Antibody variants against mannose-6-phosphate isomerase

The target is a cupin-superfamily mannose-6-phosphate isomerase from Bacillota.

Target sequence: MKINNIFDITGTKFPAGRLTRVMVGPGAPIEAEGFVMGYVTIFPQGSVPLHLHHQEEVYVILRGNGKIHVNDETADIKAGDYIYIDSDSTHLLENTSNEDMIMLFCYSPKGIVEHWQEELEGK

Starting antibody Fv, numbered sequentially along each chain: VH: EVQLVQSGAEVKKPGASVKVSCKASGYNFTILNIHWVRQAPGQGLEWIGGIRFLFSTKFYRRKFQGRVTMTADTSTSTVYMELSSLRSEDTAVYYCARLNLYLGHVFDYWGQGTLVTVSS VL: DVQVTQSPSSLSASVGDRVTITCRSSQSIKTSEGAEFLSWYLHKPGKAPQLLIYEVSNRASGVPDRFSGSGSGTDFTLTISSLQPEDFATYYCQQMYSGDYTFGQGTKVEIK

Predicted starting complex, target first:
């Protein structure tokens, strides 16, 4: 059994206006065989910008409201909503509110998604 | 190098509309949003609103809702701010500025400004 | 709406002087995460504003060490430790709270 606390994780701030704390995954405080999990604070007017990857993913909205875009679909989302995102689907999550949005993600299979590094470099 | 280049000065009559452009270069503008701030003669800076290029999400200050329209053209990396029903108190220099959320909701690069004069 | 007020409205100073400008918010701007989105800009006639300080106390890239920011909650301060000829300008604080961006009315720093 391994126990850690989300708020002991420093996290990575991104130009699109979010702080991502990877809880489970390669180089995270806990490593798992099959999945990656993280806790994301999305600032007012911030986002997880448009991207895609081969991993299937779930977002769970813990606090706030915003919009989710998956492929050609768009929906309003709020606290308590959870979103399944198929493999190789383009997706973007935006915070359209005046407060922080809190989102948990889980994707499988494990791995590092390269778009995070590109985003930090301004690509 | 990050640059924001605005359209030239405009003279308008009360009741008209004005549309100011702001062309962005030197960064990935689909990630960082453009906002508009104005300064009337003898006054301080006043925020108007902003736009996210992708999906054209708008963030208007309540005072301007109903009179301001912001649009984006991703193919030319250009945003537009249109202010309608102009009054003499709308005479100002209008700036576009890039919002930097990494630095904590600051405007890190600004356009050169566009003077809009509203006179009868 | 949260408002911000600067003090003084103007001041006269000489090169080498220590200058202090204050910014008071009508309520605390601290977020639930403890962040304070208060920044300072320098503005000269005919030029665009220039970012000096972000998140209360962090200097923007290329800003000299003589500029410092401090404060918390409702009261914030910009200090110029030794005024230089290029520092005669108008200074603005700016806050973001609940999606609104609000600038102070400005402080004009003039040569004595």

Every structure here, and every gain, loss or tie in binding, is a computational estimate rather than a measurement.

1. Heavy-chain R52S shortens a CDR-H2 arginine that forms a salt bridge with target E94 and a hydrogen bond to the backbone of target Q45. For binding, the substitution is predicted to be inconsequential. The serine hydrogen-bonds to E94, and heavy-chain L54 and F55 pick up packing nearby, while some contacts elsewhere fade. These gains may offset the lost charge pair. The starting design remains the baseline, on which each variant is built until one outranks it.

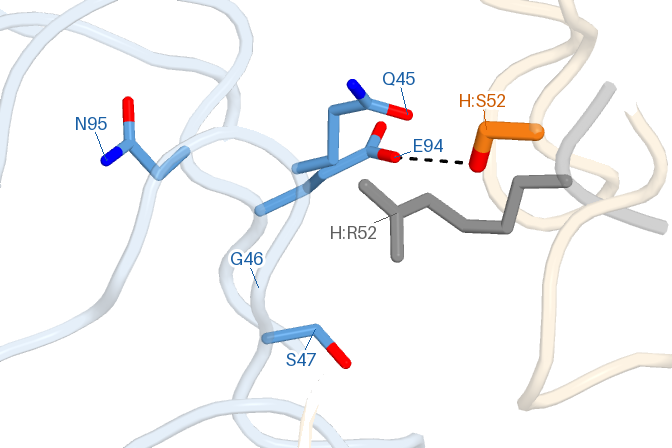
Heavy-chain R52S beside target Q45 and E94, with the old side chain in gray, the new one in orange and target residues in blue. Here and below, any dashes link polar atoms that lie close in one sampled model; a bond that most other predictions lack is treated as absent in the text.

2. Heavy-chain L101I moves the branch point of a CDR-H3 side chain that rests against target G17. Carrying it, the antibody is expected to attach about as firmly as before. Isoleucine keeps the G17 contact and also reaches target F43 and Q45, although some CDR-H1 packing is lost. The site seems to accept another hydrocarbon of the same size without rewarding it, and the leucine stays.

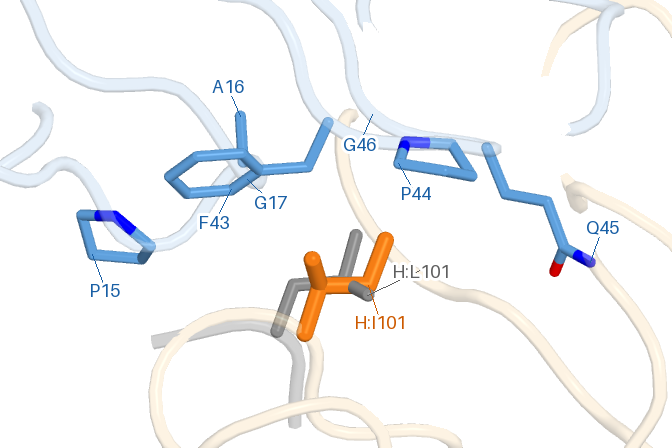
Heavy-chain L101I with target G17, F43 and Q45.

3. Heavy-chain T57V and L99F come together. T57, in CDR-H2, hydrogen-bonds to target E94, while L99, in CDR-H3, only grazes target Q45. Predicted affinity declines steeply from the baseline. No reliable bound structure emerges, so there are no new contacts to read. Valine lacks the hydroxyl that E94 pairs with, and phenylalanine may crowd the area around Q45. Either could be responsible, and neither is kept.

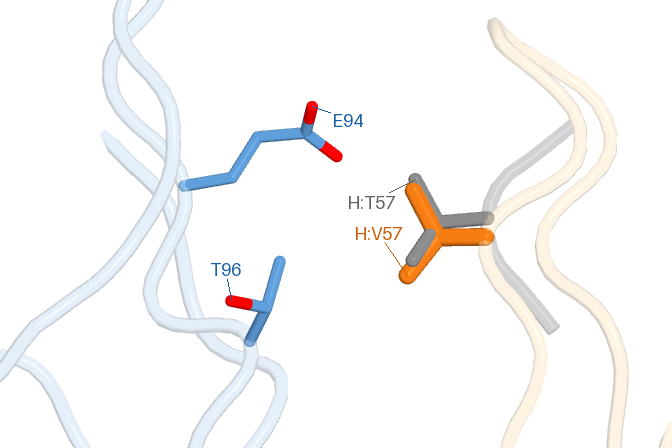
Heavy-chain T57V near target E94 and T96.

4. Heavy-chain L101T puts a smaller, polar residue in place of the leucine lying against target G17. In the prediction, this variant underperforms the baseline by a wide margin and is dropped. Its position on the target is uncertain. Isoleucine also branches at the beta carbon and is tolerated, so the likelier problem is lost hydrophobic bulk or a hydroxyl buried without a partner.

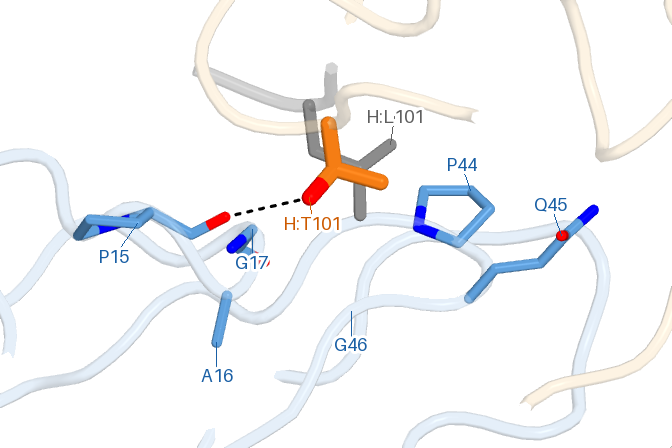
Heavy-chain L101T with target A16, G17 and Q45.

5. Light-chain S98E places an acid in CDR-L3, where the serine uses its backbone to hydrogen-bond with target N98. Here's the deal with this variant: it is predicted to bind better, and it becomes the baseline. The glutamate only brushes target N98, the hydrogen bond is gone, and some packing against target P15 and Q45 is lost too. The contacts do not explain the improvement.

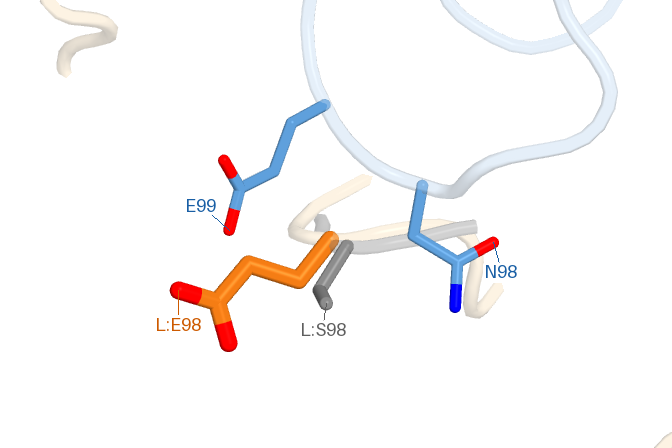
Light-chain S98E beside target N98 and E99.

6. Heavy-chain F55Q is paired with light-chain Y101T. The CDR-H2 phenylalanine lies against target H69 and L92, and the CDR-L3 tyrosine hydrogen-bonds to target Q45. For modelled binding, the pair makes little difference and is not kept. Glutamine sits against target L92 and E94, while threonine makes no lasting contact. Neither ring appears indispensable, although opposing effects could be cancelling.

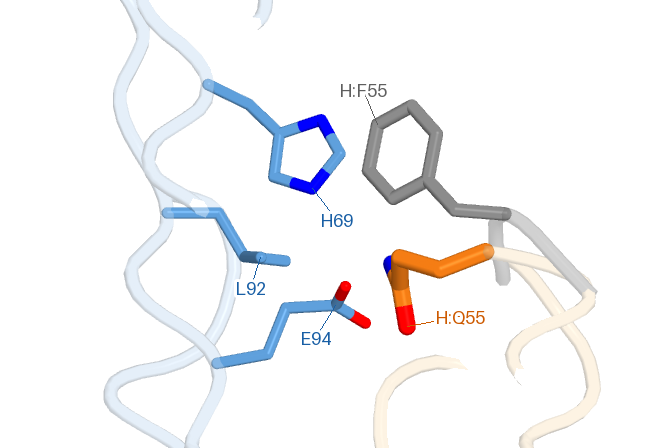
Heavy-chain F55Q with target H69, L92 and E94.

7. Heavy-chain Y102F removes the hydroxyl from a CDR-H3 tyrosine that lies along target K13, F14 and P15 and hydrogen-bonds to K13 through its own backbone. With this substitution, the antibody is predicted to hold on about equally firmly. Phenylalanine preserves all of those interactions, which suggests that the hydroxyl adds little. The baseline keeps its tyrosine.

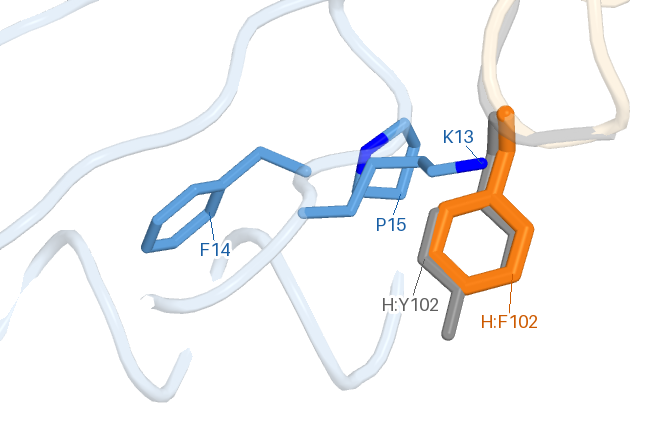
Heavy-chain Y102F alongside target K13, F14 and P15.

8. Heavy-chain F59L and Y102W shrink one aromatic residue and enlarge another. F59, in CDR-H2, covers target Q45 and T96, and Y102 lines the target stretch from K13 to P15. Computed affinity falls far below the baseline, and both are discarded. The complex cannot be modelled with confidence. Leucine may cover its patch poorly, or tryptophan may be too large for its site, but the pairing hides which matters.

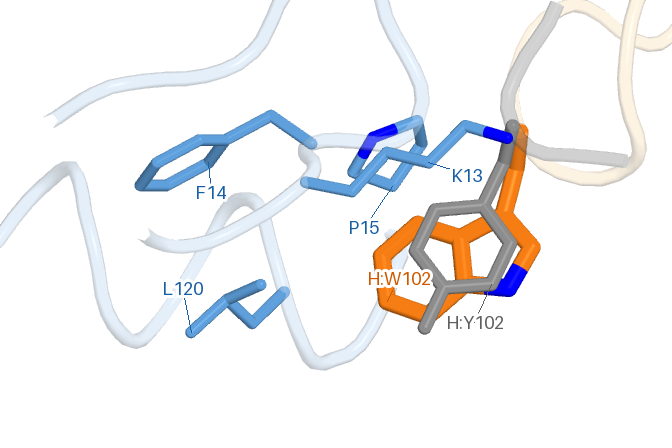
Heavy-chain Y102W with target K13, F14, P15 and L120.

9. Heavy-chain H105Y changes a CDR-H3 histidine that leans on target P44. The variant roughly matches the baseline in the prediction and is not carried forward. Tyrosine retains the packing and adds a hydrogen bond to the P44 backbone, but heavy-chain H35 loses its hydrogen bond to target Q45. That may amount to an even trade.

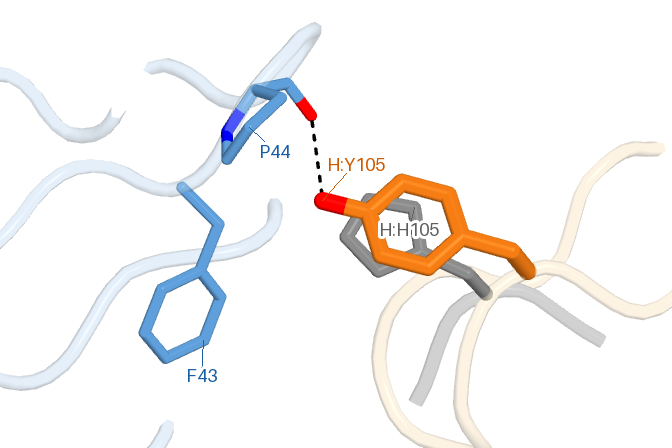
Heavy-chain H105Y next to target F43 and P44.

10. Heavy-chain F59V comes with light-chain G99F. F59 contacts target Q45 and T96, and the CDR-L3 glycine sits just within reach of target Q45 and N98. This one is predicted to bind much worse, so the baseline stands. No dependable binding arrangement is found. Valine offers less packing surface than a ring, and a phenyl group may not fit where glycine sits. Both variants that shrink F59 fare badly, but each includes another substitution.

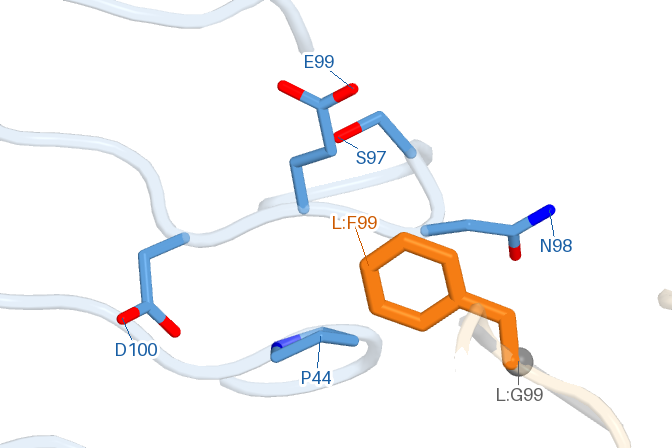
Light-chain G99F, laid onto the baseline pose, near target P44, N98 and D100.

11. Heavy-chain F53L is combined with light-chain Y101I. F53, in CDR-H2, has no persistent target contact, whereas Y101 hydrogen-bonds to target Q45. For predicted binding, the combination is harmful and is left behind. Neither new residue engages the target steadily, and heavy-chain I31 loses its packing against target P15 and A16. Variant 6 gives up the same tyrosine without a net penalty, so the missing hydrogen bond is probably not the whole story. Either substitution might disturb how the loops are supported.

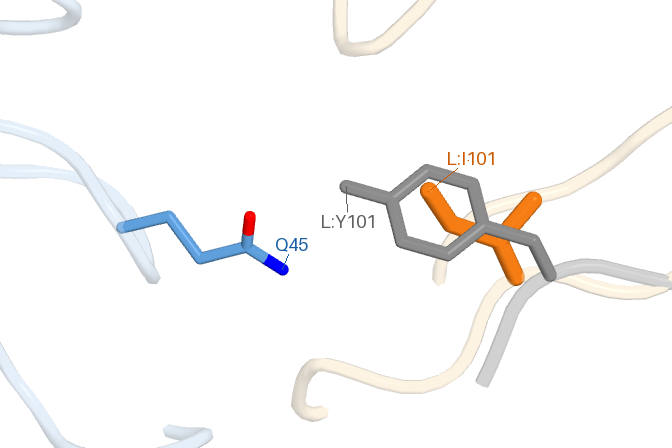
Light-chain Y101I beside target Q45.

12. Heavy-chain Y102N puts a short amide in place of the ring that runs along target K13, F14 and P15. Carrying it, the antibody is expected to attach far less firmly, and the tyrosine stays. There is no trustworthy bound model to inspect. Since phenylalanine works here, the likely loss is the broad, flat surface that a ring presents to proline and to the hydrocarbon part of lysine.

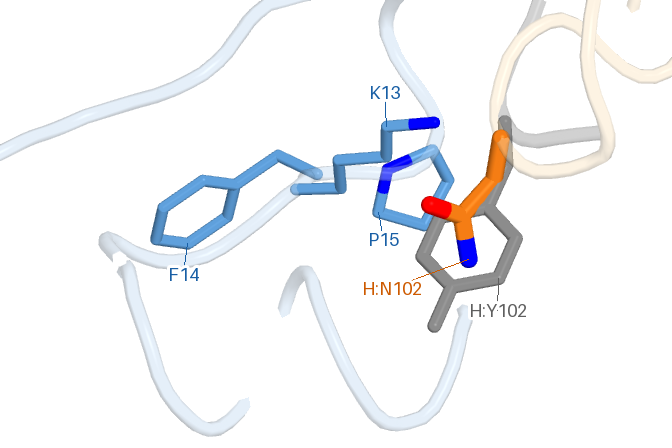
Heavy-chain Y102N with target K13, F14 and P15.

13. Heavy-chain F55Y and S56G alter neighbouring CDR-H2 positions. F55 rests on target H69 and L92, while S56 has no regular contact with the target. Predicted affinity improves on the baseline, and both substitutions are carried forward. Tyrosine touches the same residues as phenylalanine, and glycine adds no contact, so the interface offers no clear explanation. Glycine might ease a tight turn, or the hydroxyl might suit a partly exposed site; this variant alone cannot separate them.

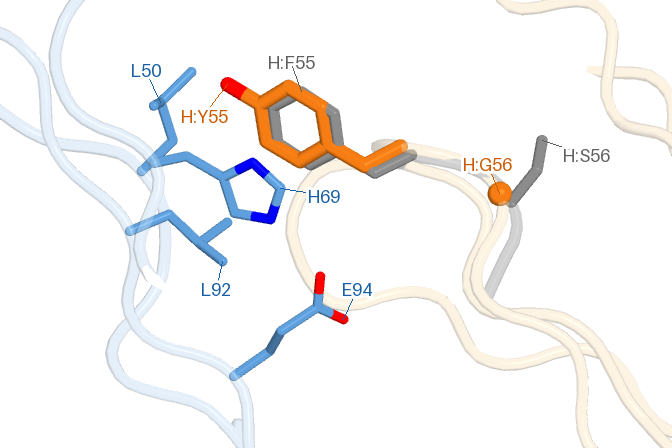
Heavy-chain F55Y and S56G near target L50, H69, L92 and E94.

14. Light-chain A35F enlarges a CDR-L1 alanine that makes no sustained target contact. The variant outperforms the baseline in the prediction and takes its place. The new ring reaches target K13, L19 and F43, and heavy-chain T57, L101 and H105 gain packing against target E94, A16 and F43, respectively. Phenylalanine probably covers a largely hydrophobic patch that alanine is too short to reach. Light-chain E33 also no longer sits close to the like charge of target D100, which may help, though heavy-chain H35 loses its hydrogen bond to target Q45.

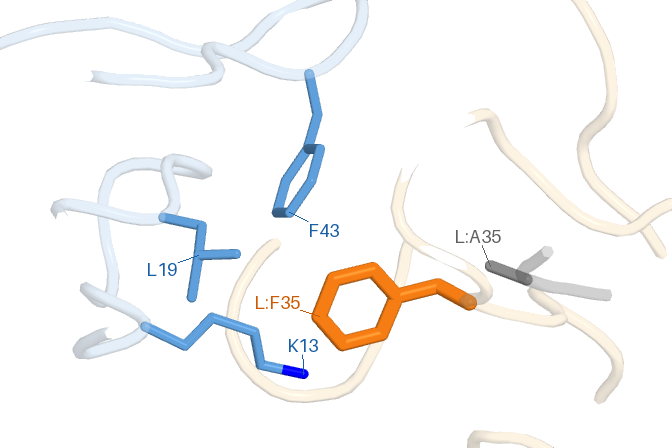
Light-chain A35F with target K13, L19 and F43.

15. Heavy-chain R52N replaces an arginine that now hydrogen-bonds to the backbone of target Q45 and G46, and both packs and pairs its charge with target E94. The upshot is about the same predicted binding, so the arginine remains. Asparagine makes no stable contact, but heavy-chain Y55 gains a hydrogen bond to the backbone of target L50 and touches E94, amid other shifts. As with serine at this position, neighbours seem able to compensate.

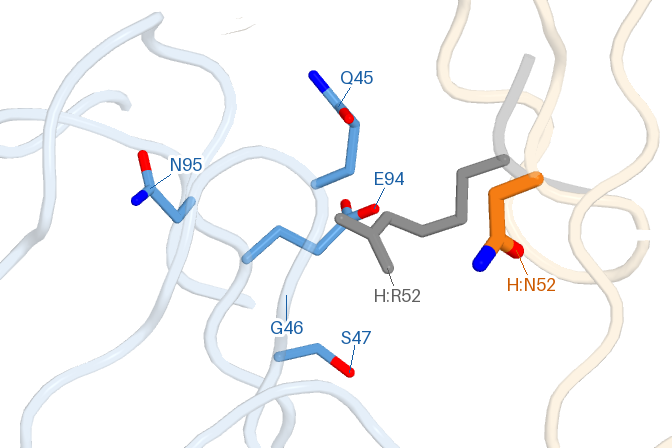
Heavy-chain R52N near target Q45, G46 and E94.

16. Heavy-chain Y55L is paired with light-chain E33N. Y55 lies on target H69 and L92. E33, in CDR-L1, forms a salt bridge with target R21, hydrogen-bonds to target T41 and nestles against target L19 and T41. For binding, the pair is predicted to be very harmful, and it is dropped. Leucine keeps the tyrosine's partners and adds target E94, whereas asparagine is left with only a hydrogen bond to R21. Heavy-chain I31 and T57 also lose some packing. Loss of the glutamate's charge and reach looks the likelier cause, but it is not tested alone.

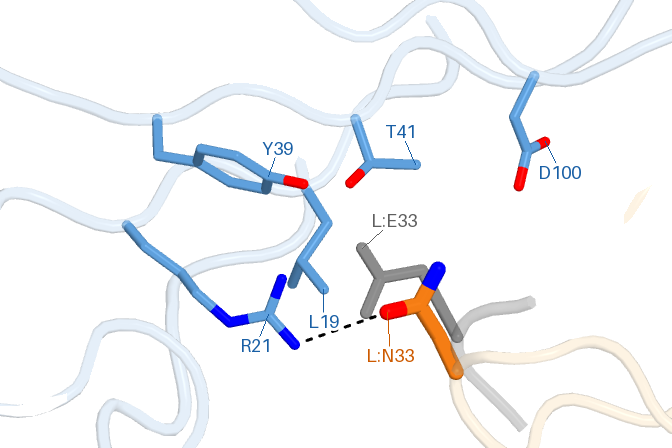
Light-chain E33N with target L19, R21, T41 and D100.

17. Heavy-chain Y55F takes the hydroxyl off the ring that contacts target H69 and L92, leaving heavy-chain G56 in place. The antibody is expected to attach with much the same firmness, and the baseline is unchanged. Phenylalanine keeps both partners, although heavy-chain T57 loses its packing against target E94. The hydroxyl seems dispensable in this background, which points to S56G as the likelier source of the gain in variant 13.

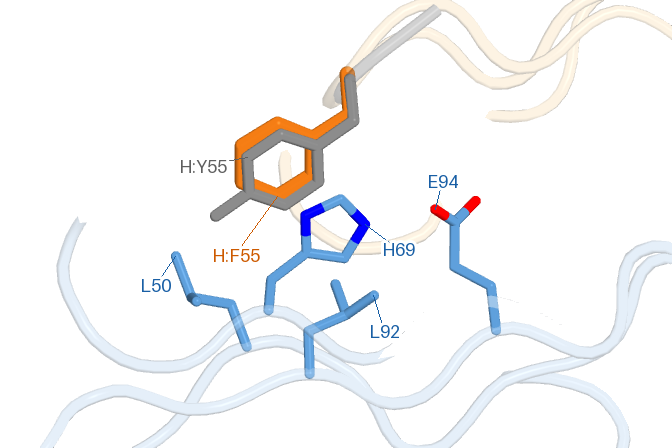
Heavy-chain Y55F near target H69, L92 and E94.

The best design overall is variant 14, which carries heavy-chain F55Y and S56G plus light-chain A35F and S98E. It is predicted to bind far better than the starting design, and its interface is modelled with confidence.

Final sequence: VH: EVQLVQSGAEVKKPGASVKVSCKASGYNFTILNIHWVRQAPGQGLEWIGGIRFLYGTKFYRRKFQGRVTMTADTSTSTVYMELSSLRSEDTAVYYCARLNLYLGHVFDYWGQGTLVTVSS VL: DVQVTQSPSSLSASVGDRVTITCRSSQSIKTSEGFEFLSWYLHKPGKAPQLLIYEVSNRASGVPDRFSGSGSGTDFTLTISSLQPEDFATYYCQQMYEGDYTFGQGTKVEIK

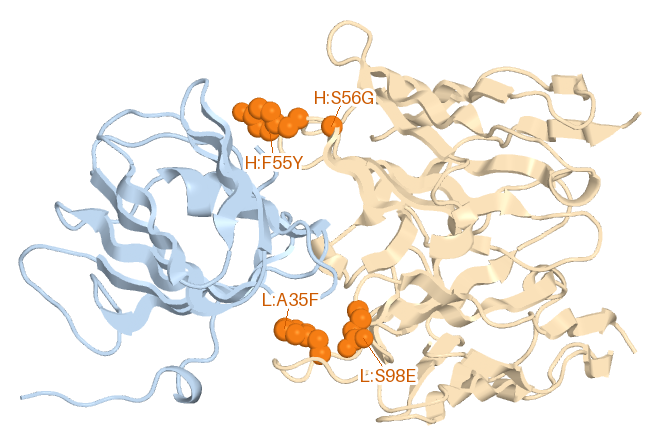
The whole final complex, with the target in pale blue, the antibody in pale orange and side chains that differ from the start as orange spheres.

So what does this target want? The predictions most clearly favor hydrophobic cover around target K13 to L19 and F43. That means a six-membered aromatic ring at heavy-chain 102, leucine or isoleucine at heavy-chain 101, and phenylalanine rather than alanine at light-chain 35. Avoid small polar residues at those heavy-chain positions, where Y102N and L101T each cause a large predicted loss on their own.

The predictions also favor glutamate at light-chain 98 and probably glycine at heavy-chain 56, though direct contacts explain neither. With less certainty, because the evidence comes from paired substitutions, they favor keeping light-chain E33 opposite target R21, the hydroxyl of heavy-chain T57 by target E94, and the ring of heavy-chain F59 over target Q45 and T96. The same caveat applies to avoiding phenylalanine at position 99 of either antibody chain and tryptophan at heavy-chain 102. Combining heavy-chain F53L with light-chain Y101I is also disfavored.

There is more freedom at heavy-chain 52, where arginine, serine and asparagine fare alike, at heavy-chain 55, which takes phenylalanine or tyrosine, and at heavy-chain 105, which takes histidine or tyrosine. At these positions, an extra polar group or contact does not by itself improve predicted binding.